# Side-chain swaps in a nanobody against a HicA family toxin

The target is a type II toxin-antitoxin system HicA family toxin from the DPANN group.

Target sequence: MRLTPIDANRLVKVLGLIGYFPVRQRGSHLILENQQTRKITVVPMRGKDVGVGLLGMILKEVGLSKEEYHRLLVKV

Starting nanobody, numbered sequentially along the chain: QLQLVESGGGLVQAGGSMRLSCAASRNIDYIEMGWHRQAPGKQRELVAKIIFVITDYADSVKGRFTISRDNTKNTVYLQMNSLKVEDTAVYYCAAYDYSEARYYWGQGTQVTVSS

Backbone model:
């Protein structure tokens, strides 16, 4: 399945399902931390959507395949 | 686990102002708080939400409504200015706990805007 732009708020919820929780903010950017691995990812909340390019980079950073991402997306 | 109690609703004339409050039963520092509304015959819609200091608003209320929070009181507010008849709805407080991946909802408070 291919990636399409996603609402930033939905993406944050998807990342929450794999353990990335909001821990602080920097301007319009939400800083998420995985509590088990201590890894960080950042979601820009300004505007409506996170584009395909940035989405792909975030998914790679957090270790989600496109298949796993789409499965989780149904839950949010 | 998390109870939400709204207050402040009622009848107001168009052009007027009203402030809604939502008291939470526990700490909301890391909780996404929000207000949704449901007019008769319509689906519930997001009005405003806040996580830390990052806010988001429905286009229909931008510039007129302001969401805020007082974490020392575990309370979130919705300041509604320049009210329109179209703002008439039941307003619900919502909390999304990312660690539980679930929503909690209040009972709702009626806001009626008369012309």
């Amino acid at each position: 399945m291919r990636l399409t732009p996603i609402d930033a708020n939905r993406l944050v919820k998807v990342l929450g399902l794999i353990g990335y929780f909001p821990v602080r903010q920097r301007g319009s950017h939400l800083i998420l931390e995985n509590q088990q691995t201590r890894k960080i990812t950042v979601v820009p909340m300004r505007g409506k959507d996170v584009g395909v390019g940035l989405l792909g980079m975030i998914l790679k950073e957090v270790g989600l395949s496109k298949e796993e991402y789409h499965r989780l997306l149904v839950k949010v | 686990q998390l109870q939400l109690v709204e207050s402040g609703g009622g009848l107001v004339q168009a052009g007027g102002s009203m402030r809604l409050s939502c008291a939470a039963s526990r700490n909301i520092d890391y909780i996404e708080m929000g207000w949704h509304r449901q007019a008769p015959g319509k689906q519930r819609e997001l009005v405003a939400k806040i996580i830390f200091v990052i806010t988001d608003y429905a286009d229909s209320v931008k510039g007129r409504f302001t969401i805020s929070r007082d974490n020392t009181k575990n309370t979130v507010y919705l300041q509604m200015n320049s009210l329109k008849v179209e703002d008439t709805a039941v307003y619900y407080c919502a909390a999304y706990d990312y660690s539980e991946a679930r929503y909690y909802w209040g009972q709702g408070t009626q806001v009626t805007v008369s012309s």

Every structure and outcome here comes from comparing computed predictions, with nothing measured.

## F52N

Q: The binder's F52, in CDR2, lies against target P22, V23, R24, Q25 and L30. What happens when it becomes asparagine?

A: The design ranks better and becomes the current lead. N52 only grazes target P22 and V23, and the nanobody shifts. Binder Y30 trades target V23 for F21 and Q35, and binder I54 gains target P22. Binder K49 loses its hydrogen bond to target N9, and binder I51 leaves target L30. Removing the ring may permit a better overall fit.

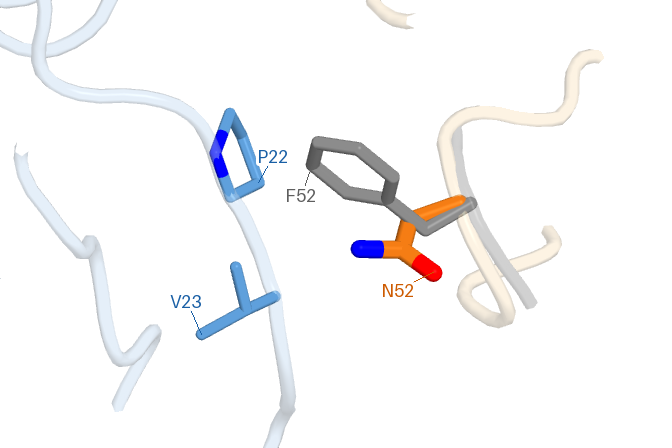
F52N beside target P22 and V23, with the old binder laid onto the new pose (old side chain gray, new orange, target residues blue). The close-ups each come from a single predicted structure, whose polar contacts are dashed; the description keeps to bonds found in a majority of the models.

## Y96V

Q: In CDR3, binder Y96 rests against target K13. How does valine do there?

A: It ranks far worse, with no reliable placement on the target. The tyrosine ring probably gives the lysine's long chain a surface that valine cannot.

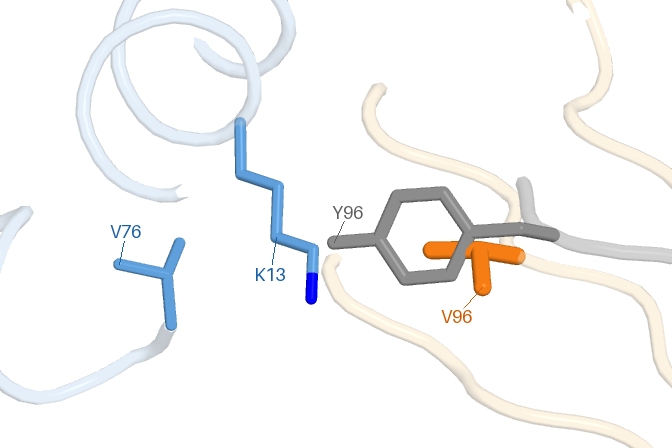
Y96V with target K13 and V76.

## A101L

Q: Binder A101, in CDR3, just brushes target L17, K75 and V76. What does a larger leucine do?

A: It makes a far poorer predicted binder, whose pose is uncertain. There may be room for only a small side chain.

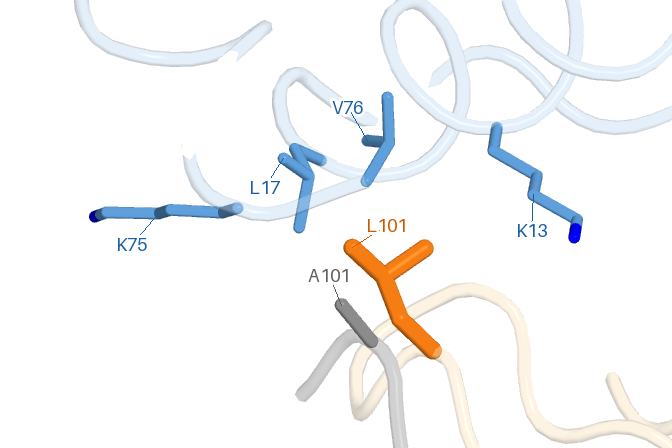
A101L with target K13, L17, K75 and V76.

## S99D

Q: Binder S99, also in CDR3, lightly touches G16 and L17 on a target helix. What if it becomes aspartate?

A: The design ranks far worse and finds no dependable pose. A charge is likely costly beside these nonpolar residues.

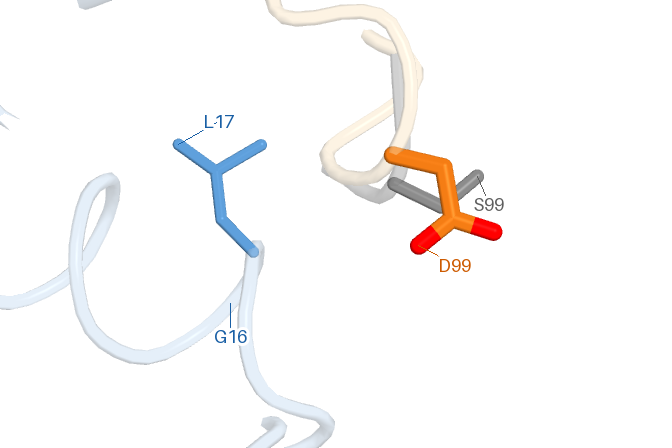
S99D laid onto the earlier design's pose, with target G16 and L17.

## Y30Q and I51V

Q: Binder Y30, in CDR1, contacts target F21 and Q35, hydrogen bonding to the latter. Binder I51, in CDR2, meets target P22. How do glutamine at 30 and valine at 51 fare?

A: Together they give a better predicted binder, and both are kept. Each still contacts those partners, though the hydrogen bond goes, and binder Y98 gains target P22. Less bulk may let the loops settle, but neither swap can be credited alone.

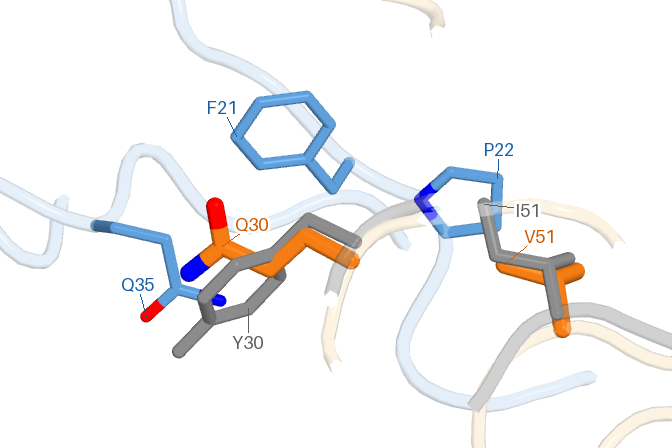
Y30Q and I51V with target F21, P22 and Q35.

## A101I

Q: Binder A101 still skims target L17, K75 and V76. What about isoleucine?

A: This ranks far worse than the current lead, without a trustworthy pose. Two larger hydrophobic residues now point to limited space.

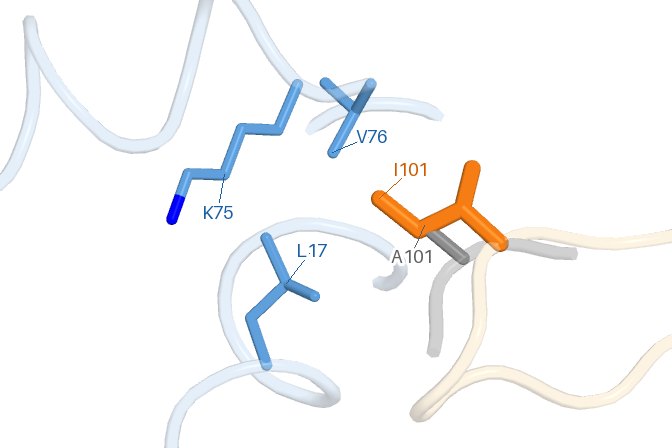
A101I with target L17, K75 and V76.

## Y96G and Y98F

Q: In CDR3, binder Y96 meets target K13, while binder Y98 covers target V12, K13, G16, F21 and P22. What follows from glycine at 96 and phenylalanine at 98?

A: A far poorer predicted binder results, with no clear placement. Losing the ring at 96 is the likelier cause, given Y96V, but removal of the hydroxyl at 98 is not tested separately.

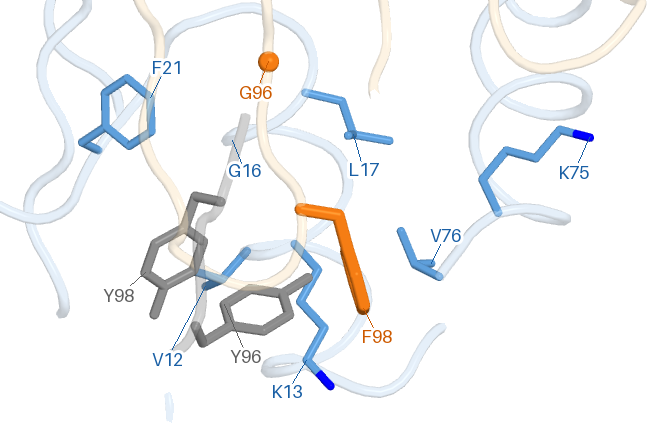
Y96G and Y98F with target residues including V12, K13, G16 and F21.

## D29E

Q: Binder D29, in CDR1, has no consistent target contact. Does lengthening it to glutamate matter?

A: The ranking is about the same, so D29 stays. Glutamate keeps the charge and likewise finds no steady partner.

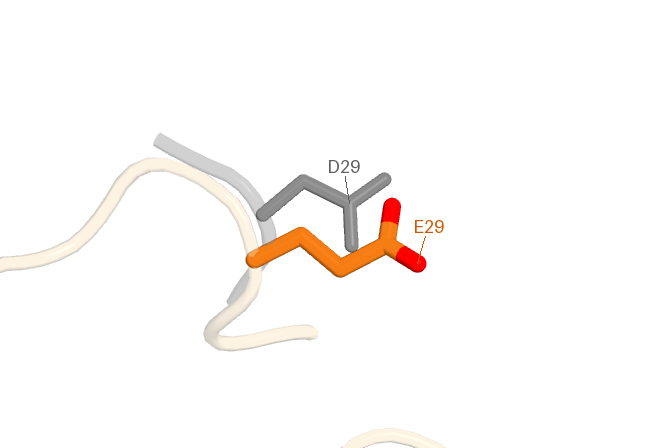
D29E, with no target residue near enough to draw.

## Q30R

Q: Binder Q30 sits against target F21 and Q35. How does arginine compare?

A: It ranks better and joins the current lead. R30 has the same partners, while binder I54 loses target V23. The long chain may lie well along the target's F21 ring, though the contacts alone do not explain the gain.

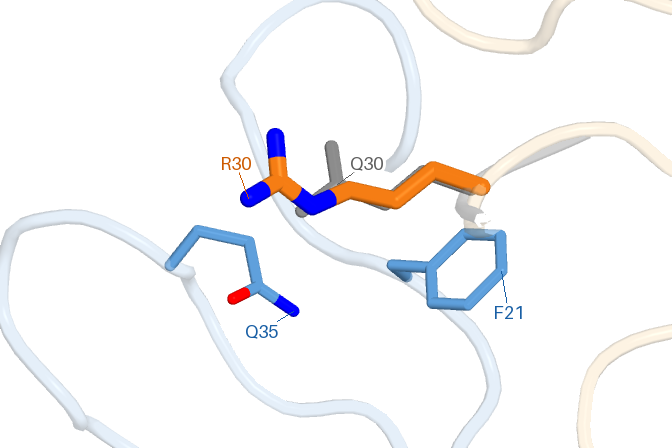
Q30R with target F21 and Q35.

## D56E

Q: Binder D56, in CDR2, makes no lasting target contact in the current lead. What does glutamate change?

A: The design ranks about level and is not kept. E56 also stays clear of the target.

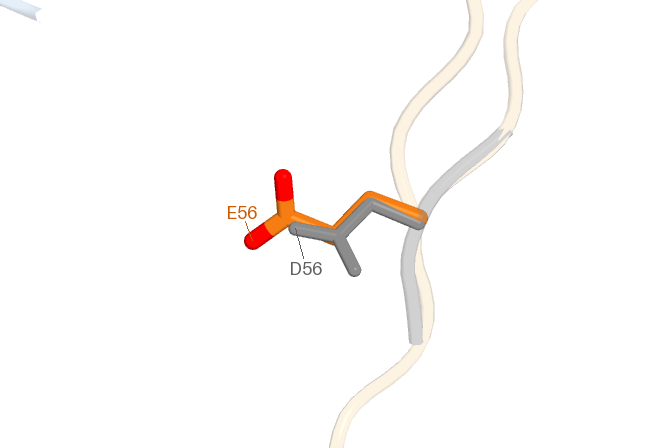
D56E, with no target residue close enough to show.

## N52T

Q: Binder N52 now rests on target V23. What happens with threonine?

A: Predicted binding is about unchanged, and N52 remains. T52 contacts target F21 instead, suggesting that either small polar residue can fit.

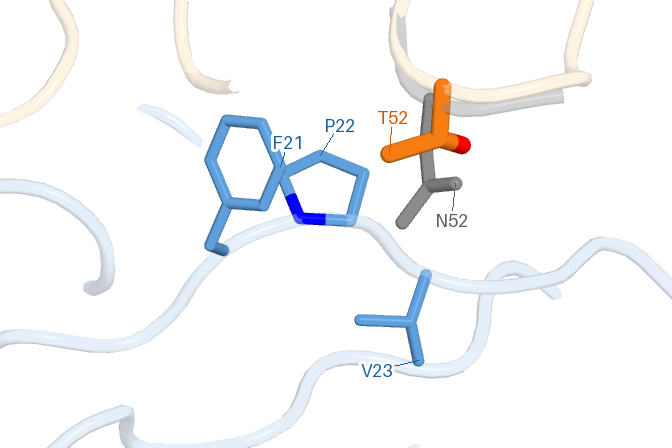
N52T with target F21, P22 and V23.

## R30N

Q: Binder R30 contacts target F21 and Q35. How does the shorter, neutral asparagine do?

A: It ranks worse. N30 keeps target F21 but loses Q35, binder V51 loses target F21, and binder I54 regains target V23. Asparagine is probably too short to span both partners.

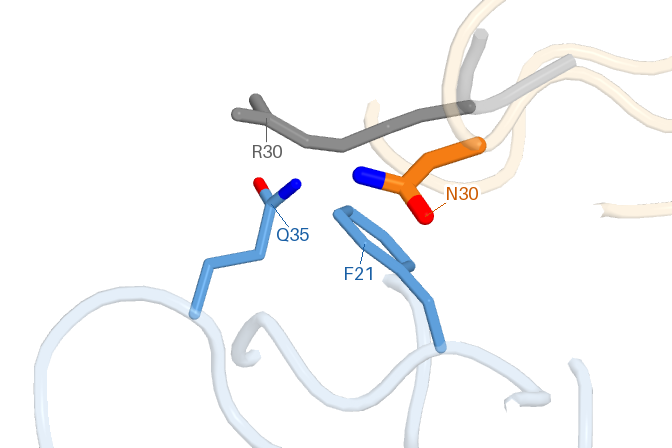
R30N with target F21 and Q35.

## N52L

Q: Suppose binder N52, against target V23, becomes leucine. What then?

A: The design is a far poorer predicted binder, with an unresolved pose. Since asparagine and threonine both outdo leucine, and asparagine outdoes phenylalanine, this position seems to prefer small polar residues despite its hydrophobic neighbors.

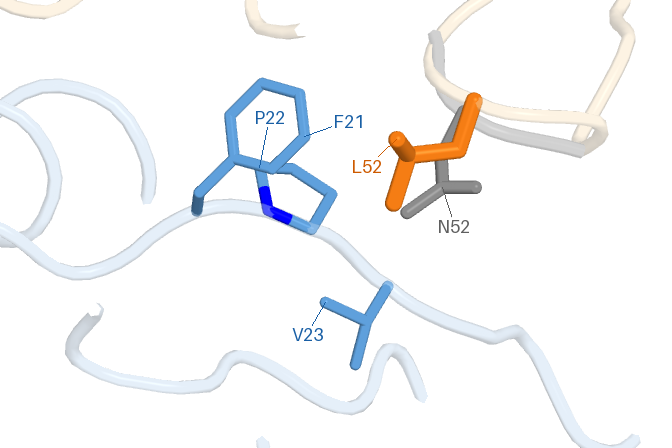
N52L laid onto the earlier design's pose, with target F21, P22 and V23.

## R30L and I54E

Q: Binder R30 meets target F21 and Q35, and binder I54, in CDR2, lies along target P22, R24 and Q25. What do leucine at 30 and glutamate at 54 bring?

A: The pair ranks far worse, and no reliable pose emerges. Glutamate might have paired with target R24, but it gives up isoleucine's nonpolar surface, while leucine gives up arginine's reach. Either swap could be responsible.

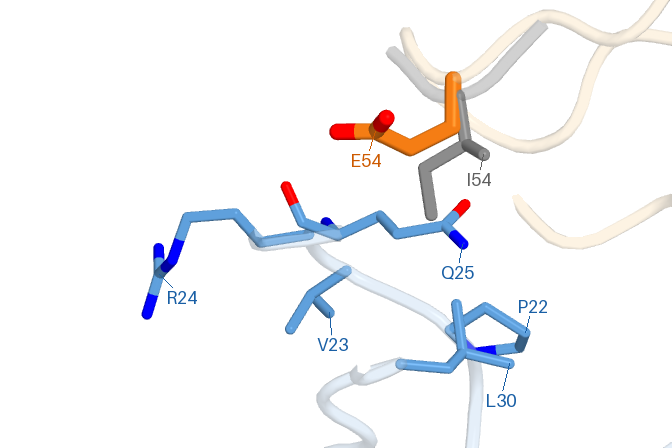
I54E laid onto the earlier design's pose, with target P22, V23, R24, Q25 and L30.

## I31L

Q: Binder I31, in CDR1, only grazes target F21. What does its isomer leucine do?

A: It yields a better predicted binder, which becomes the current lead. L31 touches target F21 just as lightly, so the contacts offer no explanation. Different branching may adjust how the loop sits.

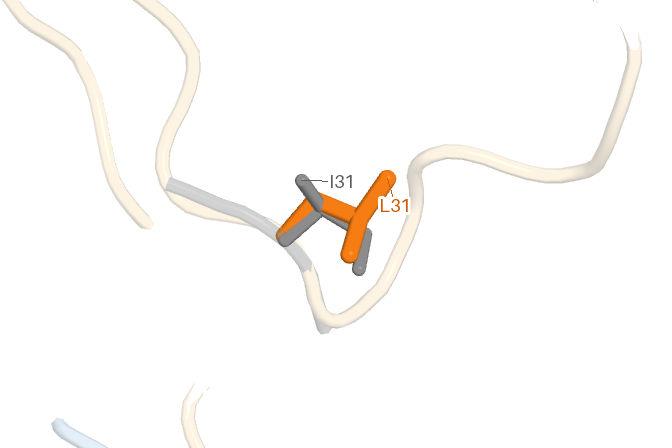
I31L, with no target residue near enough to draw.

## D56E with L31 in place

Q: Binder D56 still lacks a steady target partner. How does glutamate fare in this background?

A: Again the ranking hardly moves, and D56 stays. E56 finds no partner, and binder A101 loses its packing against target L17.

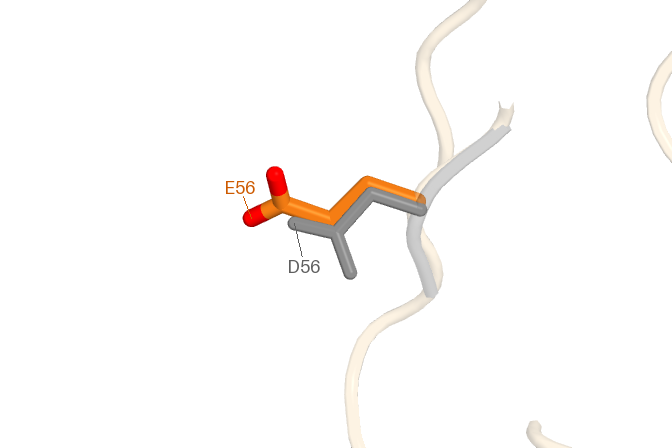
D56E, with no target residue close enough to appear.

## D29M

Q: Binder D29 now brushes target F21. What if it becomes nonpolar methionine?

A: The design ranks about the same and is set aside. M29 also only brushes target F21, so charge seems to matter little here.

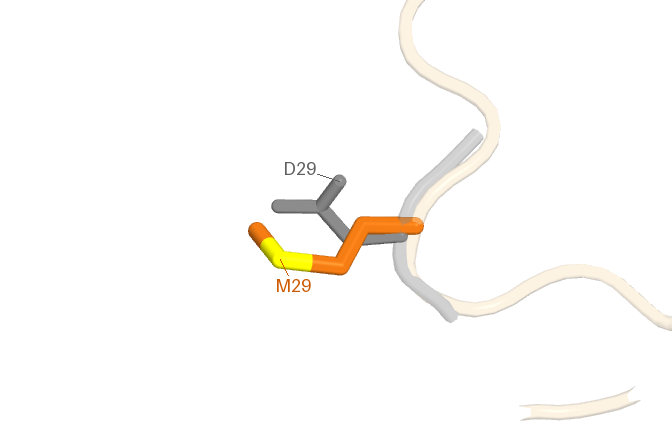
D29M, with no target residue within drawing range.

## S99D with L31 in place

Q: Binder S99 remains in light contact with target G16 and L17. How does aspartate do in the current lead?

A: It ranks far worse. D99 keeps those faint contacts, while binder N52 loses target V23. The same outcome in two backgrounds suggests that this spot poorly accommodates a carboxylate.

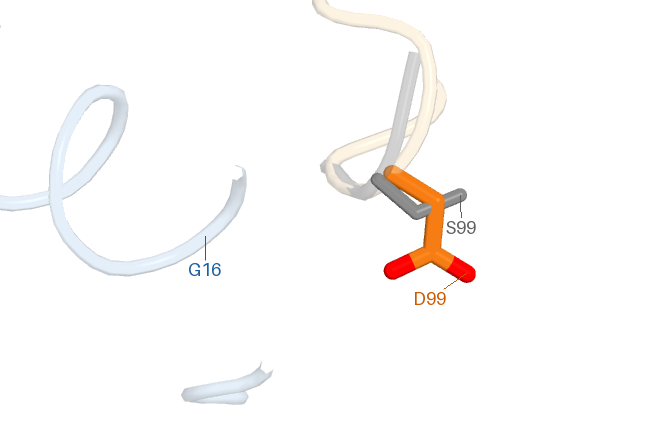
S99D with target G16.

## I54S

Q: Binder I54 lies across target P22, R24 and Q25. What comes of a small, polar serine?

A: The result is a far poorer predicted binder. S54 hydrogen bonds to target Q25, and binder N52 to the backbone of target V23. These bonds apparently cannot repay the lost packing along the strand.

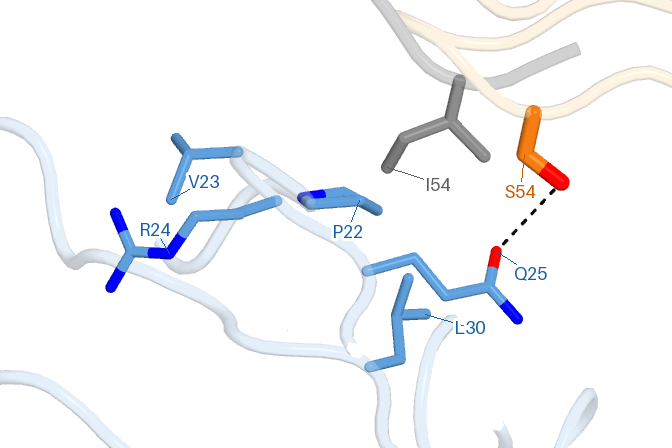
I54S with target P22, V23, R24, Q25 and L30.

## The final design

The best design carries Y30R, I31L, I51V and F52N. It ranks far better than the start, and its interface is predicted with confidence.

Final sequence: QLQLVESGGGLVQAGGSMRLSCAASRNIDRLEMGWHRQAPGKQRELVAKIVNVITDYADSVKGRFTISRDNTKNTVYLQMNSLKVEDTAVYYCAAYDYSEARYYWGQGTQVTVSS

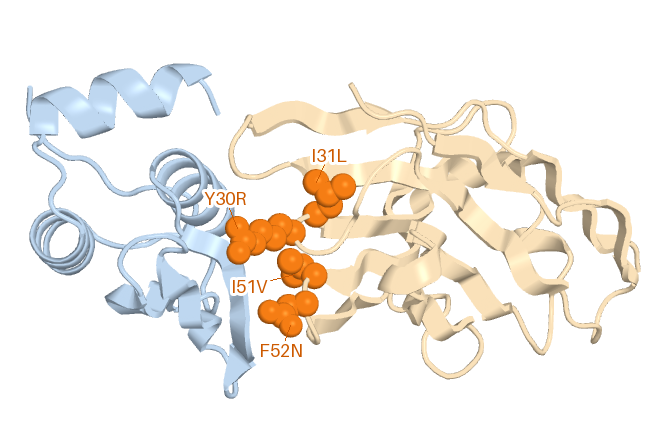
The final complex, with the target pale blue, the binder pale orange and side chains that differ from the start as orange spheres.

## What this target wants from a binder

The predictions favor a binder that covers the target strand from F21 to Q25 and the helix bearing K13, G16 and L17. On the strand side, they favor a long side chain at binder position 30, with arginine spanning target F21 and Q35. They also favor a small polar residue at 52 and hydrophobic isoleucine at 54. Binder V51 fits against target F21 and P22, though its own contribution is untested, and leucine at 31 helps for unclear reasons.

On the helix side, they favor keeping CDR3 intact: binder Y96 on target K13, binder Y98 across target G16, F21 and P22, and small residues at 99 and 101. Binder positions 29 and 56 are indifferent to the swaps tried.

The predictions argue against removing the ring at 96, placing aspartate at 99, putting bulky hydrophobic residues at 52 or 101, shortening 30 to asparagine, or trading the packing at 54 for a hydrogen bond.